# Fitting a nanobody to the helices of a bacterial peptidase

How does a binder cover a surface where charged side chains lie beside oily ones? Burying hydrocarbon is favorable, but polar groups stripped of water need new partners. A largely helical site on a bacterial Peptidase M15C domain-containing protein poses this problem.

Target: MTLRQKQSLFARLICELIPHIFDQGYEVTLGDAWAKSGHCKNSNHYIRLAIDLNLFKDGKYLTDTESHKPFGEYWESLHPLCAWGGRFSQPDGNHYSLKHNGRA

Starting nanobody: QVQLQESGGGLVQPGGSLRLSCAASGFTVSDYVMSWVRQAPGEGREWVSSIGVYTGNPYYADSVKGRFTIARDNVKNTLYLLMDSLKSDDTAVYYCAKYAPGSDGYGPFYYWGQGTQVTVSS

Here is the predicted structure of the unmutated complex.
Amino acid sequence: MTLRQKQSLFARLICELIPHIFDQGYEVTLGDAWAKSGHCKNSNHYIRLAIDLNLFKDGKYLTDTESHKPFGEYWESLHPLCAWGGRFSQPDGNHYSLKHNGRA
Amino acid sequence: QVQLQESGGGLVQPGGSLRLSCAASGFTVSDYVMSWVRQAPGEGREWVSSIGVYTGNPYYADSVKGRFTIARDNVKNTLYLLMDSLKSDDTAVYYCAKYAPGSDGYGPFYYWGQGTQVTVSS
């Protein structure tokens, strides 16, 4: 699968994740979907294969990895390439991505 | 109680076609990500296909893309895998799997049926 094909797949899969979050009674705003800097070296944000989501419930901003976990697991269920940052050795619970060349 | 019953497997020649069915009870198929996985003799489980909840978009492993079609029938509460252009490498037990939210187990799939055997033999 080419990089462009993965970018298209990522966009389609995000269309599954975001409606699920709202259906569960949460709200989300979009954080970094593409960046030139400000993330780890070789970050999938630099190649448009990652997005940060800001999660809210009843107007409260939820920053902890555990609040993201139901949505991280839902994301992982969609496709084997789906990676959720809550699984990282340094957890990044708002990070949703596709695996590419050994990176998430 | 969640139950999944696969059927429709059998012996088929290369280039042949089969339709697998997965009758579901205890939940509504359209409310969950549903998947097909397969296991060849002596191999680990291999993801084949999934179908999304909100878009209804299908997703396929590269090895089956263009040959297999996942579908669901919400009236019959049944998941299907339409398999065309079958190859010997497709020989496996095929399982349907239901996404199980809130699990602490590894992987997203918690419920699956007993499987149905597909054998592609020249």

All structures and outcomes here are computed, not measured. Numbering runs sequentially along each chain, not by an antibody scheme. Replacements are always in the binder, and each variant is compared with the parent, the best design so far.

## G52L, V53P, G102S

Problem: True or false: these replacements cost the binder some predicted binding.

Solution: True, much is lost. In the starting design, CDR2's G52 grazes target E16, while the backbones of V53 and CDR3's G102 hydrogen-bond to target E16 and E73, respectively. The variant cannot be placed reliably. Added bulk and reduced backbone freedom may be responsible, but no replacement is isolated.

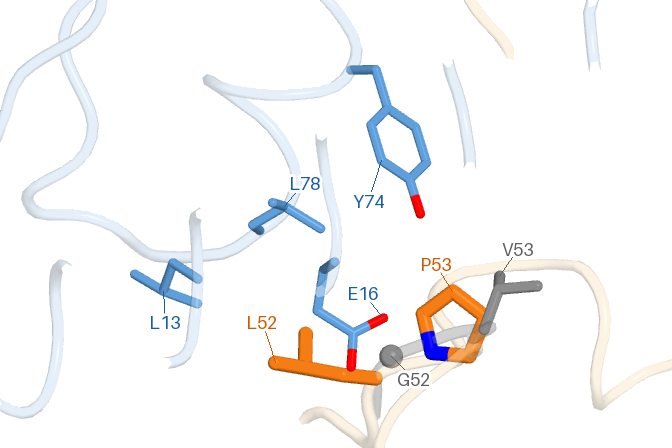
G52L and V53P near target E16 and L78, with old side chains gray, new ones orange and target residues blue. Here and below, any dashes link polar atoms that lie close in one sampled model; a bond that most other predictions lack is treated as absent in the text.

## Y99L, G102S

Problem: Is this variant a stronger predicted binder than the parent?

Solution: No, weaker. CDR3's Y99 lies against target E73, Y74 and S77 and hydrogen-bonds to the Y74 backbone. Leucine has neither ring nor hydroxyl, which may explain why no dependable complex emerges, although G102S could contribute.

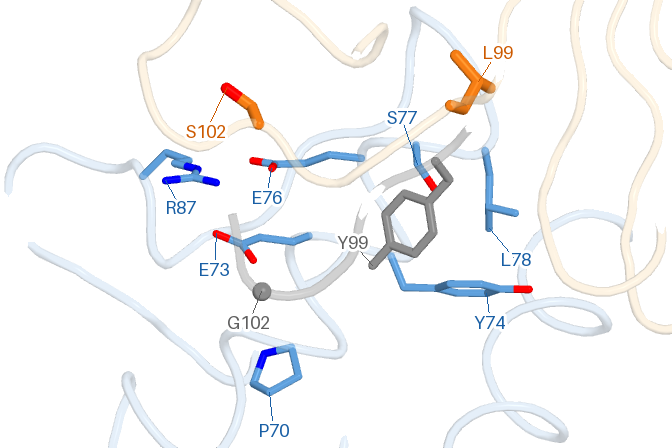
Y99L and G102S near target E73, Y74 and S77.

## T55I, P58I, D104N

Problem: Does this variant outperform the parent in modelled binding?

Solution: No, it underperforms badly, with no settled placement. CDR2's T55 rests against target C15 and E16 and hydrogen-bonds to E16, so losing its hydroxyl is a plausible cause. Binder P58 only brushes target R12, and CDR3's D104 has no steady contact.

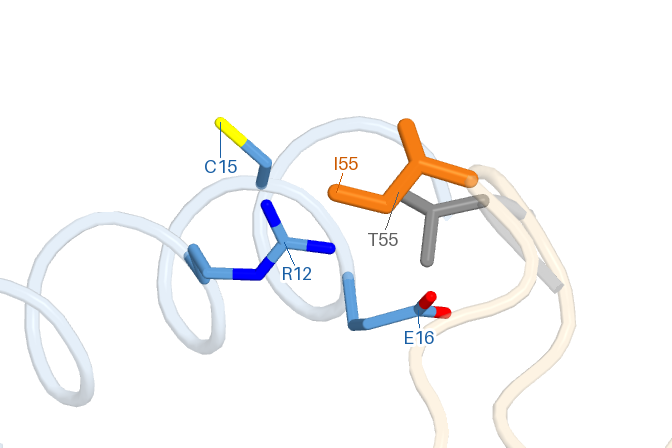
T55I near target R12, C15 and E16.

## N57S, Y110F

Problem: Does this pair help or hurt predicted binding?

Solution: Neither, so the parent stays. Shortening CDR2's N57 to serine gives up a hydrogen bond and packing with target R12. Meanwhile, CDR3's F110 meets target S77, where tyrosine has no steady contact. The effects may cancel, or both may be small.

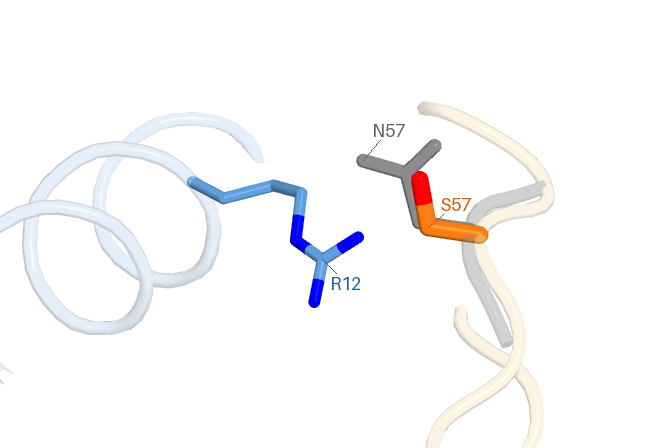
N57S beside target R12.

## V33P, G102S, D104S

Problem: Is this variant expected to lose grip on the target?

Solution: No, its predicted grip tightens, and it becomes the parent. CDR1's P33 keeps valine's contacts with target Y74 and L78 and adds S77. In CDR3, both new serines hydrogen-bond through their backbones to target K69, and S102 retains the bond to target E73. Binder Y99 trades packing against target Y74 for a hydrogen bond to E76.

Proline's compact ring may suit the nonpolar patch, and removing aspartate may ease repulsion from this glutamate-bearing helix, but the credit cannot be divided.

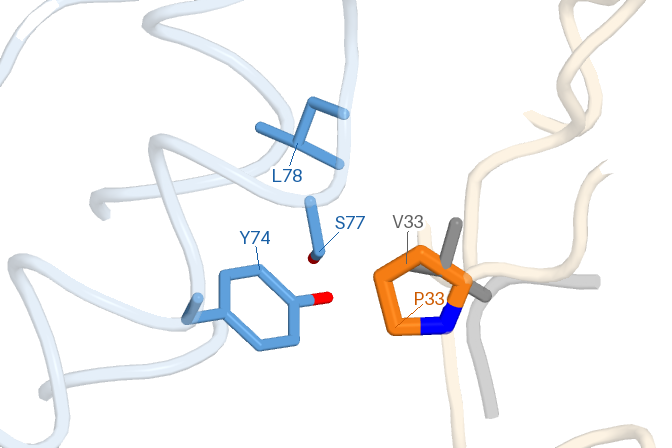
V33P near target Y74, S77 and L78.

## S35A, G52F, P58I

Problem: What happens to computed binding with these replacements?

Solution: It decreases sharply, leaving no trustworthy arrangement. In the parent, CDR1's S35 and CDR2's G52 only skim target S77 and E16, respectively, and P58 has no lasting contact. A rigid phenyl ring may not fit at 52, though the other replacements could also disturb the binder.

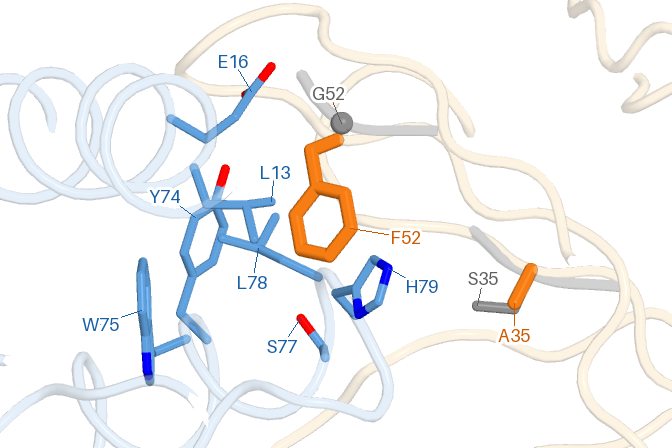
G52F and S35A overlaid on the parent's pose, near target E16, S77 and L78.

## G52L, V53P

Problem: True or false: this pair costs the current parent some predicted binding.

Solution: False; it gains, and the variant becomes the parent. Where glycine hardly reaches target E16, L52 nestles against E16 and L78, plausibly filling a gap with hydrocarbon. P53 gives up valine's backbone bond to target E16. CDR3 also adjusts: Y99 regains packing against target Y74, G107 bonds to target E73, and S102 bonds to E73 by side chain instead of backbone. The bonds from Y99 to target E76 and from S102 to target K69 disappear.

This design differs from the poorly faring first variant only by V33P and D104S, so one or both apparently let the other replacements work.

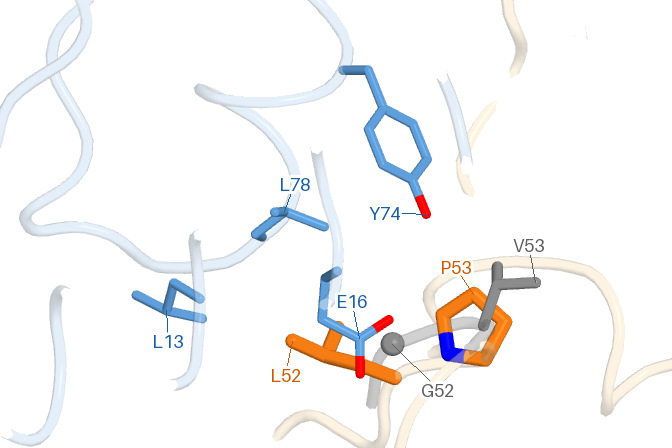
G52L and V53P near target E16, Y74 and L78.

## Y54R, S102L, P108G

Problem: Is this variant modelled as a stronger binder than the parent?

Solution: No, far weaker, and the binder shifts. CDR2's R54 forms a salt bridge with target D23 but loses tyrosine's packing and hydrogen bond with H20. In CDR3, L102 loses the bond to target E73, and G108 lets go of target E76 and S77. The new charge pair apparently cannot repay these losses.

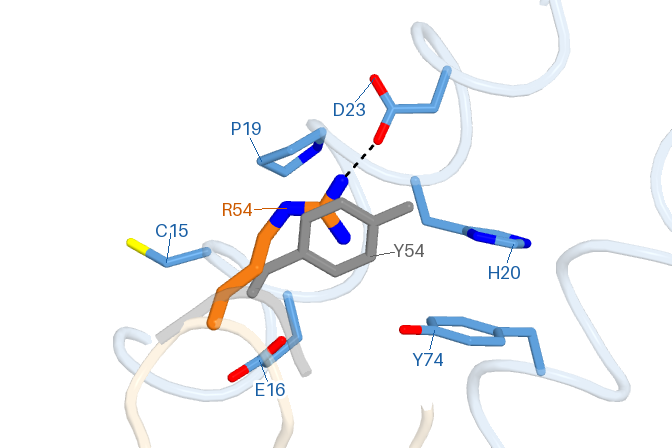
Y54R near target P19, H20 and D23.

## T55S, Y99P, P108G

Problem: Is this variant predicted to outperform the parent?

Solution: No, it underperforms severely and has no reliable placement. Serine keeps T55's hydroxyl but drops its methyl. The CDR3 replacements remove rings that cover target E73, Y74, E76 and S77, probably the greater loss.

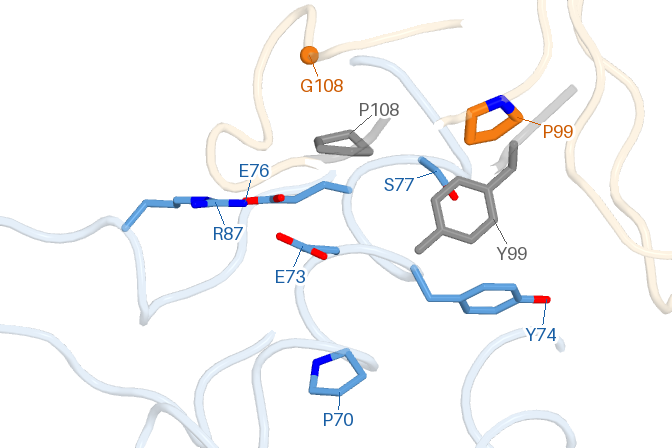
Y99P and P108G near target E73, Y74, E76 and S77.

## Y59F, Y106N, G107D

Problem: Do these replacements help or hurt computed binding?

Solution: They hurt greatly. CDR2's F59 keeps tyrosine's contacts with target L9, L13 and H79 and adds R12. In CDR3, N106 switches its backbone bond from target E73 to R87, while D107 loses glycine's bonds to both. A carboxylate near target E73 is a likely, though unisolated, cause.

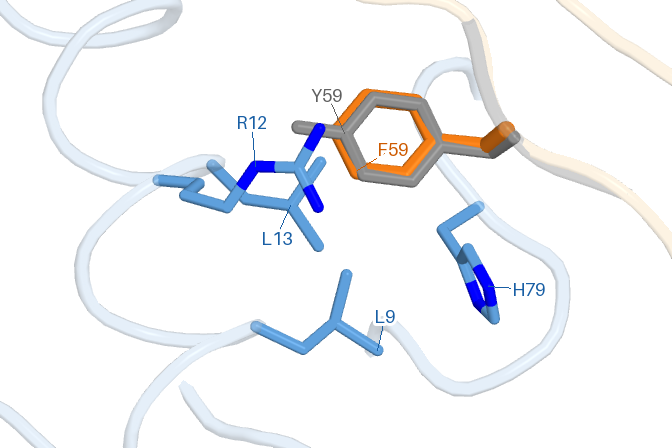
Y59F near target L9, R12, L13 and H79.

## S103Q, P108N

Problem: Would this variant lose grip in the model?

Solution: Yes, its predicted grip loosens considerably. In CDR3, S103 sits against target P70, and P108 against target E76 and S77. Neither successor holds a contact, and binder G107 and Y110 lose theirs too. Proline's rigidity may support the surrounding loop.

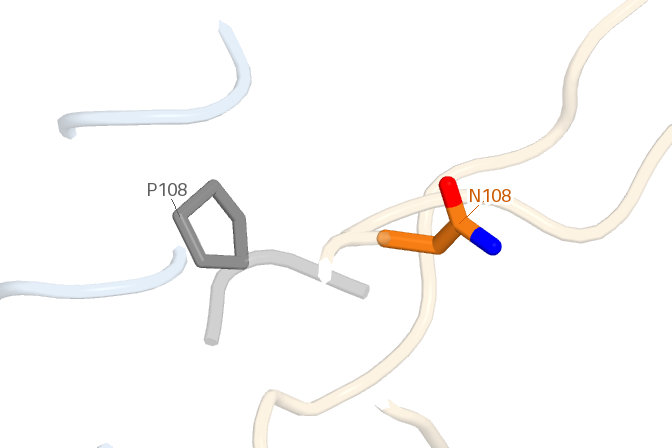
P108N, with the parent overlaid on the variant's pose.

## N57S, Y99L

Problem: What happens to predicted binding with this pair?

Solution: It decreases steeply, and the placement becomes uncertain. Binder N57 now only grazes target R12, and N57S is tolerated earlier alongside Y110F. Suspicion therefore falls on losing Y99's ring and its bond to target Y74.

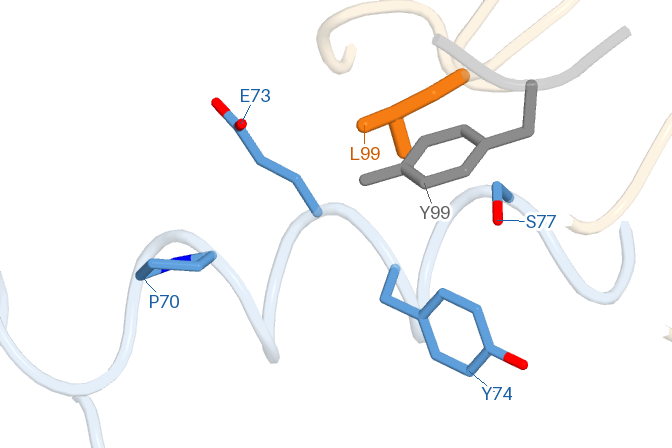
Y99L near target P70, E73, Y74 and S77.

## Y99L, Y110F

Problem: True or false: these replacements reduce modelled binding.

Solution: True, by a wide margin, and no convincing complex forms. Both CDR3 tyrosines lean on target S77 in the parent. Phenylalanine preserves the ring at 110, so the more drastic replacement at 99 is the likelier cause.

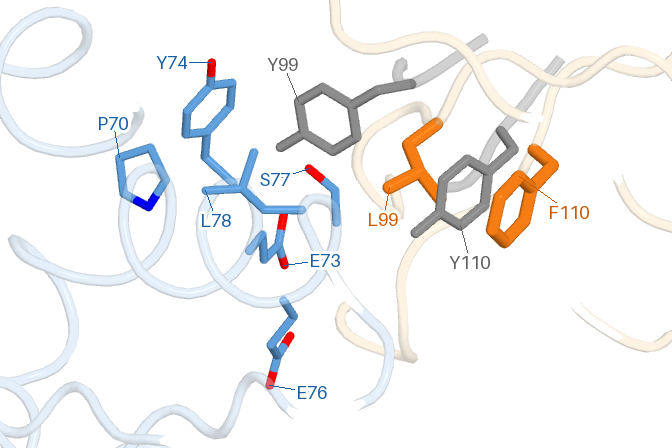
Y99L and Y110F overlaid on the parent's pose, near target Y74 and S77.

## P58T, Y99L

Problem: Is this variant expected to bind more strongly than the parent?

Solution: No, far more weakly, with its position unresolved. CDR2's P58 has no steady contact to lose, although it may shape its loop. Every variant carrying Y99L fares worse whatever accompanies it, suggesting that leucine cannot reproduce tyrosine's fit along the target helix.

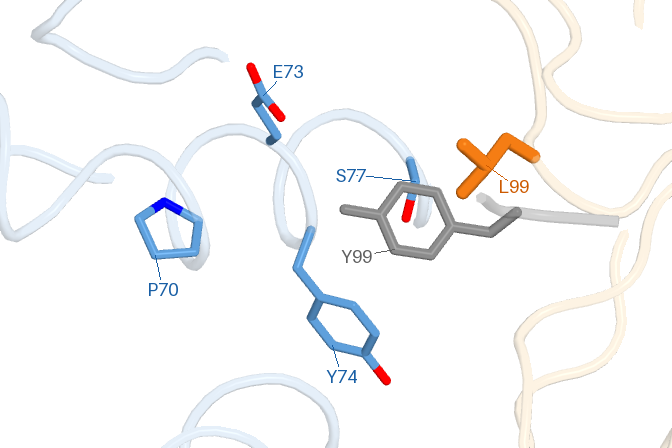
Y99L overlaid on the parent's pose, near target E73, Y74 and S77.

## D31N, Y110F

Problem: Does this variant outperform the parent in computed binding?

Solution: No, it falls far short. CDR1 position 31 has no steady contact before or after, and F110 keeps tyrosine's contact with target S77. Elsewhere, S102 loses its bond to target E73, and P108 its contact with S77. The contacts at the replaced positions do not explain so large a drop.

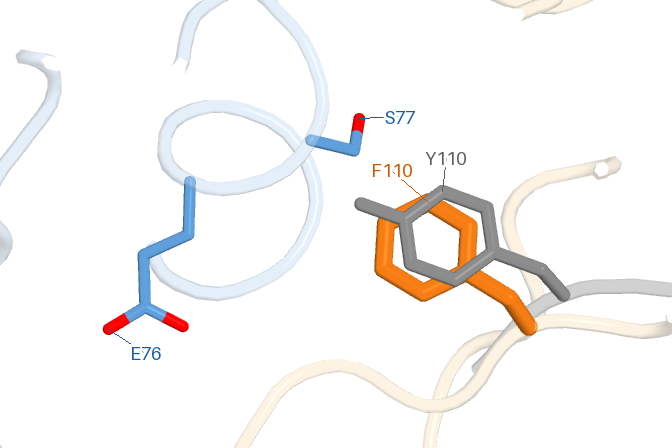
Y110F near target E76 and S77.

## P53L, Y54F, G105Y

Problem: Do these replacements help or hurt predicted binding?

Solution: They hurt substantially. Lacking a hydroxyl, F54 loses the hydrogen bonds and packing with target H20 and D23. CDR3's Y105 reaches target K69, but positions 102, 105 and 107 all lose bonds to target E73, and L52 leaves target L78. New CDR2 bonds, including one from L53's backbone to target E16, apparently cannot compensate.

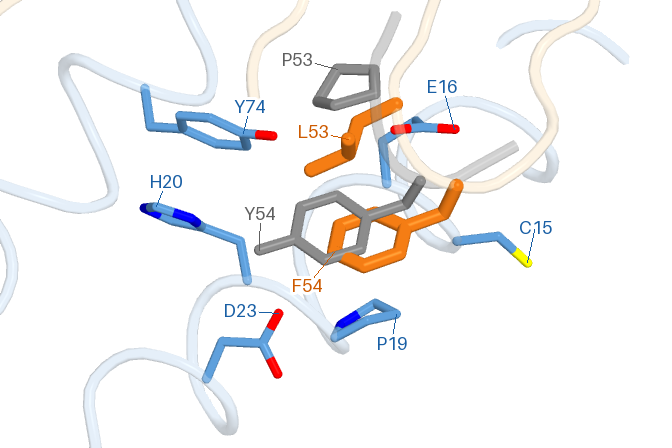
Y54F and P53L near target E16, H20 and D23.

## What this target wants

The best design carries V33P, G52L, V53P, G102S and D104S. It is predicted to bind far better than the start, with a confidently modelled interface.

Final nanobody: QVQLQESGGGLVQPGGSLRLSCAASGFTVSDYPMSWVRQAPGEGREWVSSILPYTGNPYYADSVKGRFTIARDNVKNTLYLLMDSLKSDDTAVYYCAKYAPSSSGYGPFYYWGQGTQVTVSS

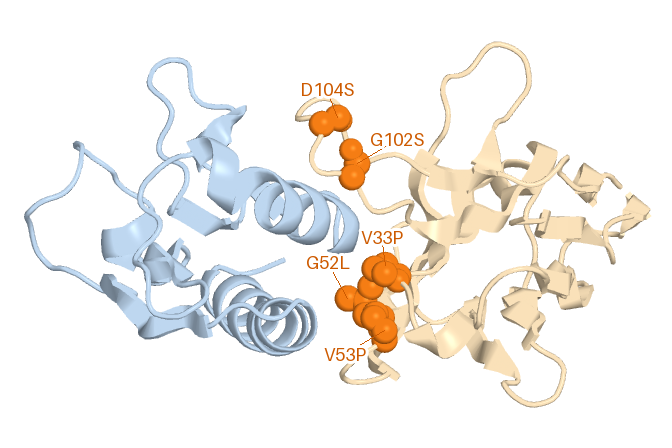
The final complex, with the target pale blue, the binder pale orange and side chains that differ from the start as orange spheres.

The predictions favor tyrosines at binder positions 54 and 99, combining packing with hydrogen bonding: Y54 toward target H20 and D23, and Y99 along target E73, Y74 and S77. Binder T55 offers a small hydroxyl-bearing side chain to target E16. Nonpolar cover comes from P33 and L52 around target L78, and from the aromatic Y59 and framework W47 around target H79. The L52 and P53 pair helps only with P33 and S104 present.

In CDR3, the predictions favor serines at 102 through 104, glycines at 105 and 107 whose backbones approach target E73 and R87, and P108 and Y110 against target S77. Although the evidence comes from combined replacements, they argue against replacing Y54, Y99 or P108, removing the hydroxyl at 55, placing phenylalanine at 52, or adding bulk or negative charge to CDR3's small residues.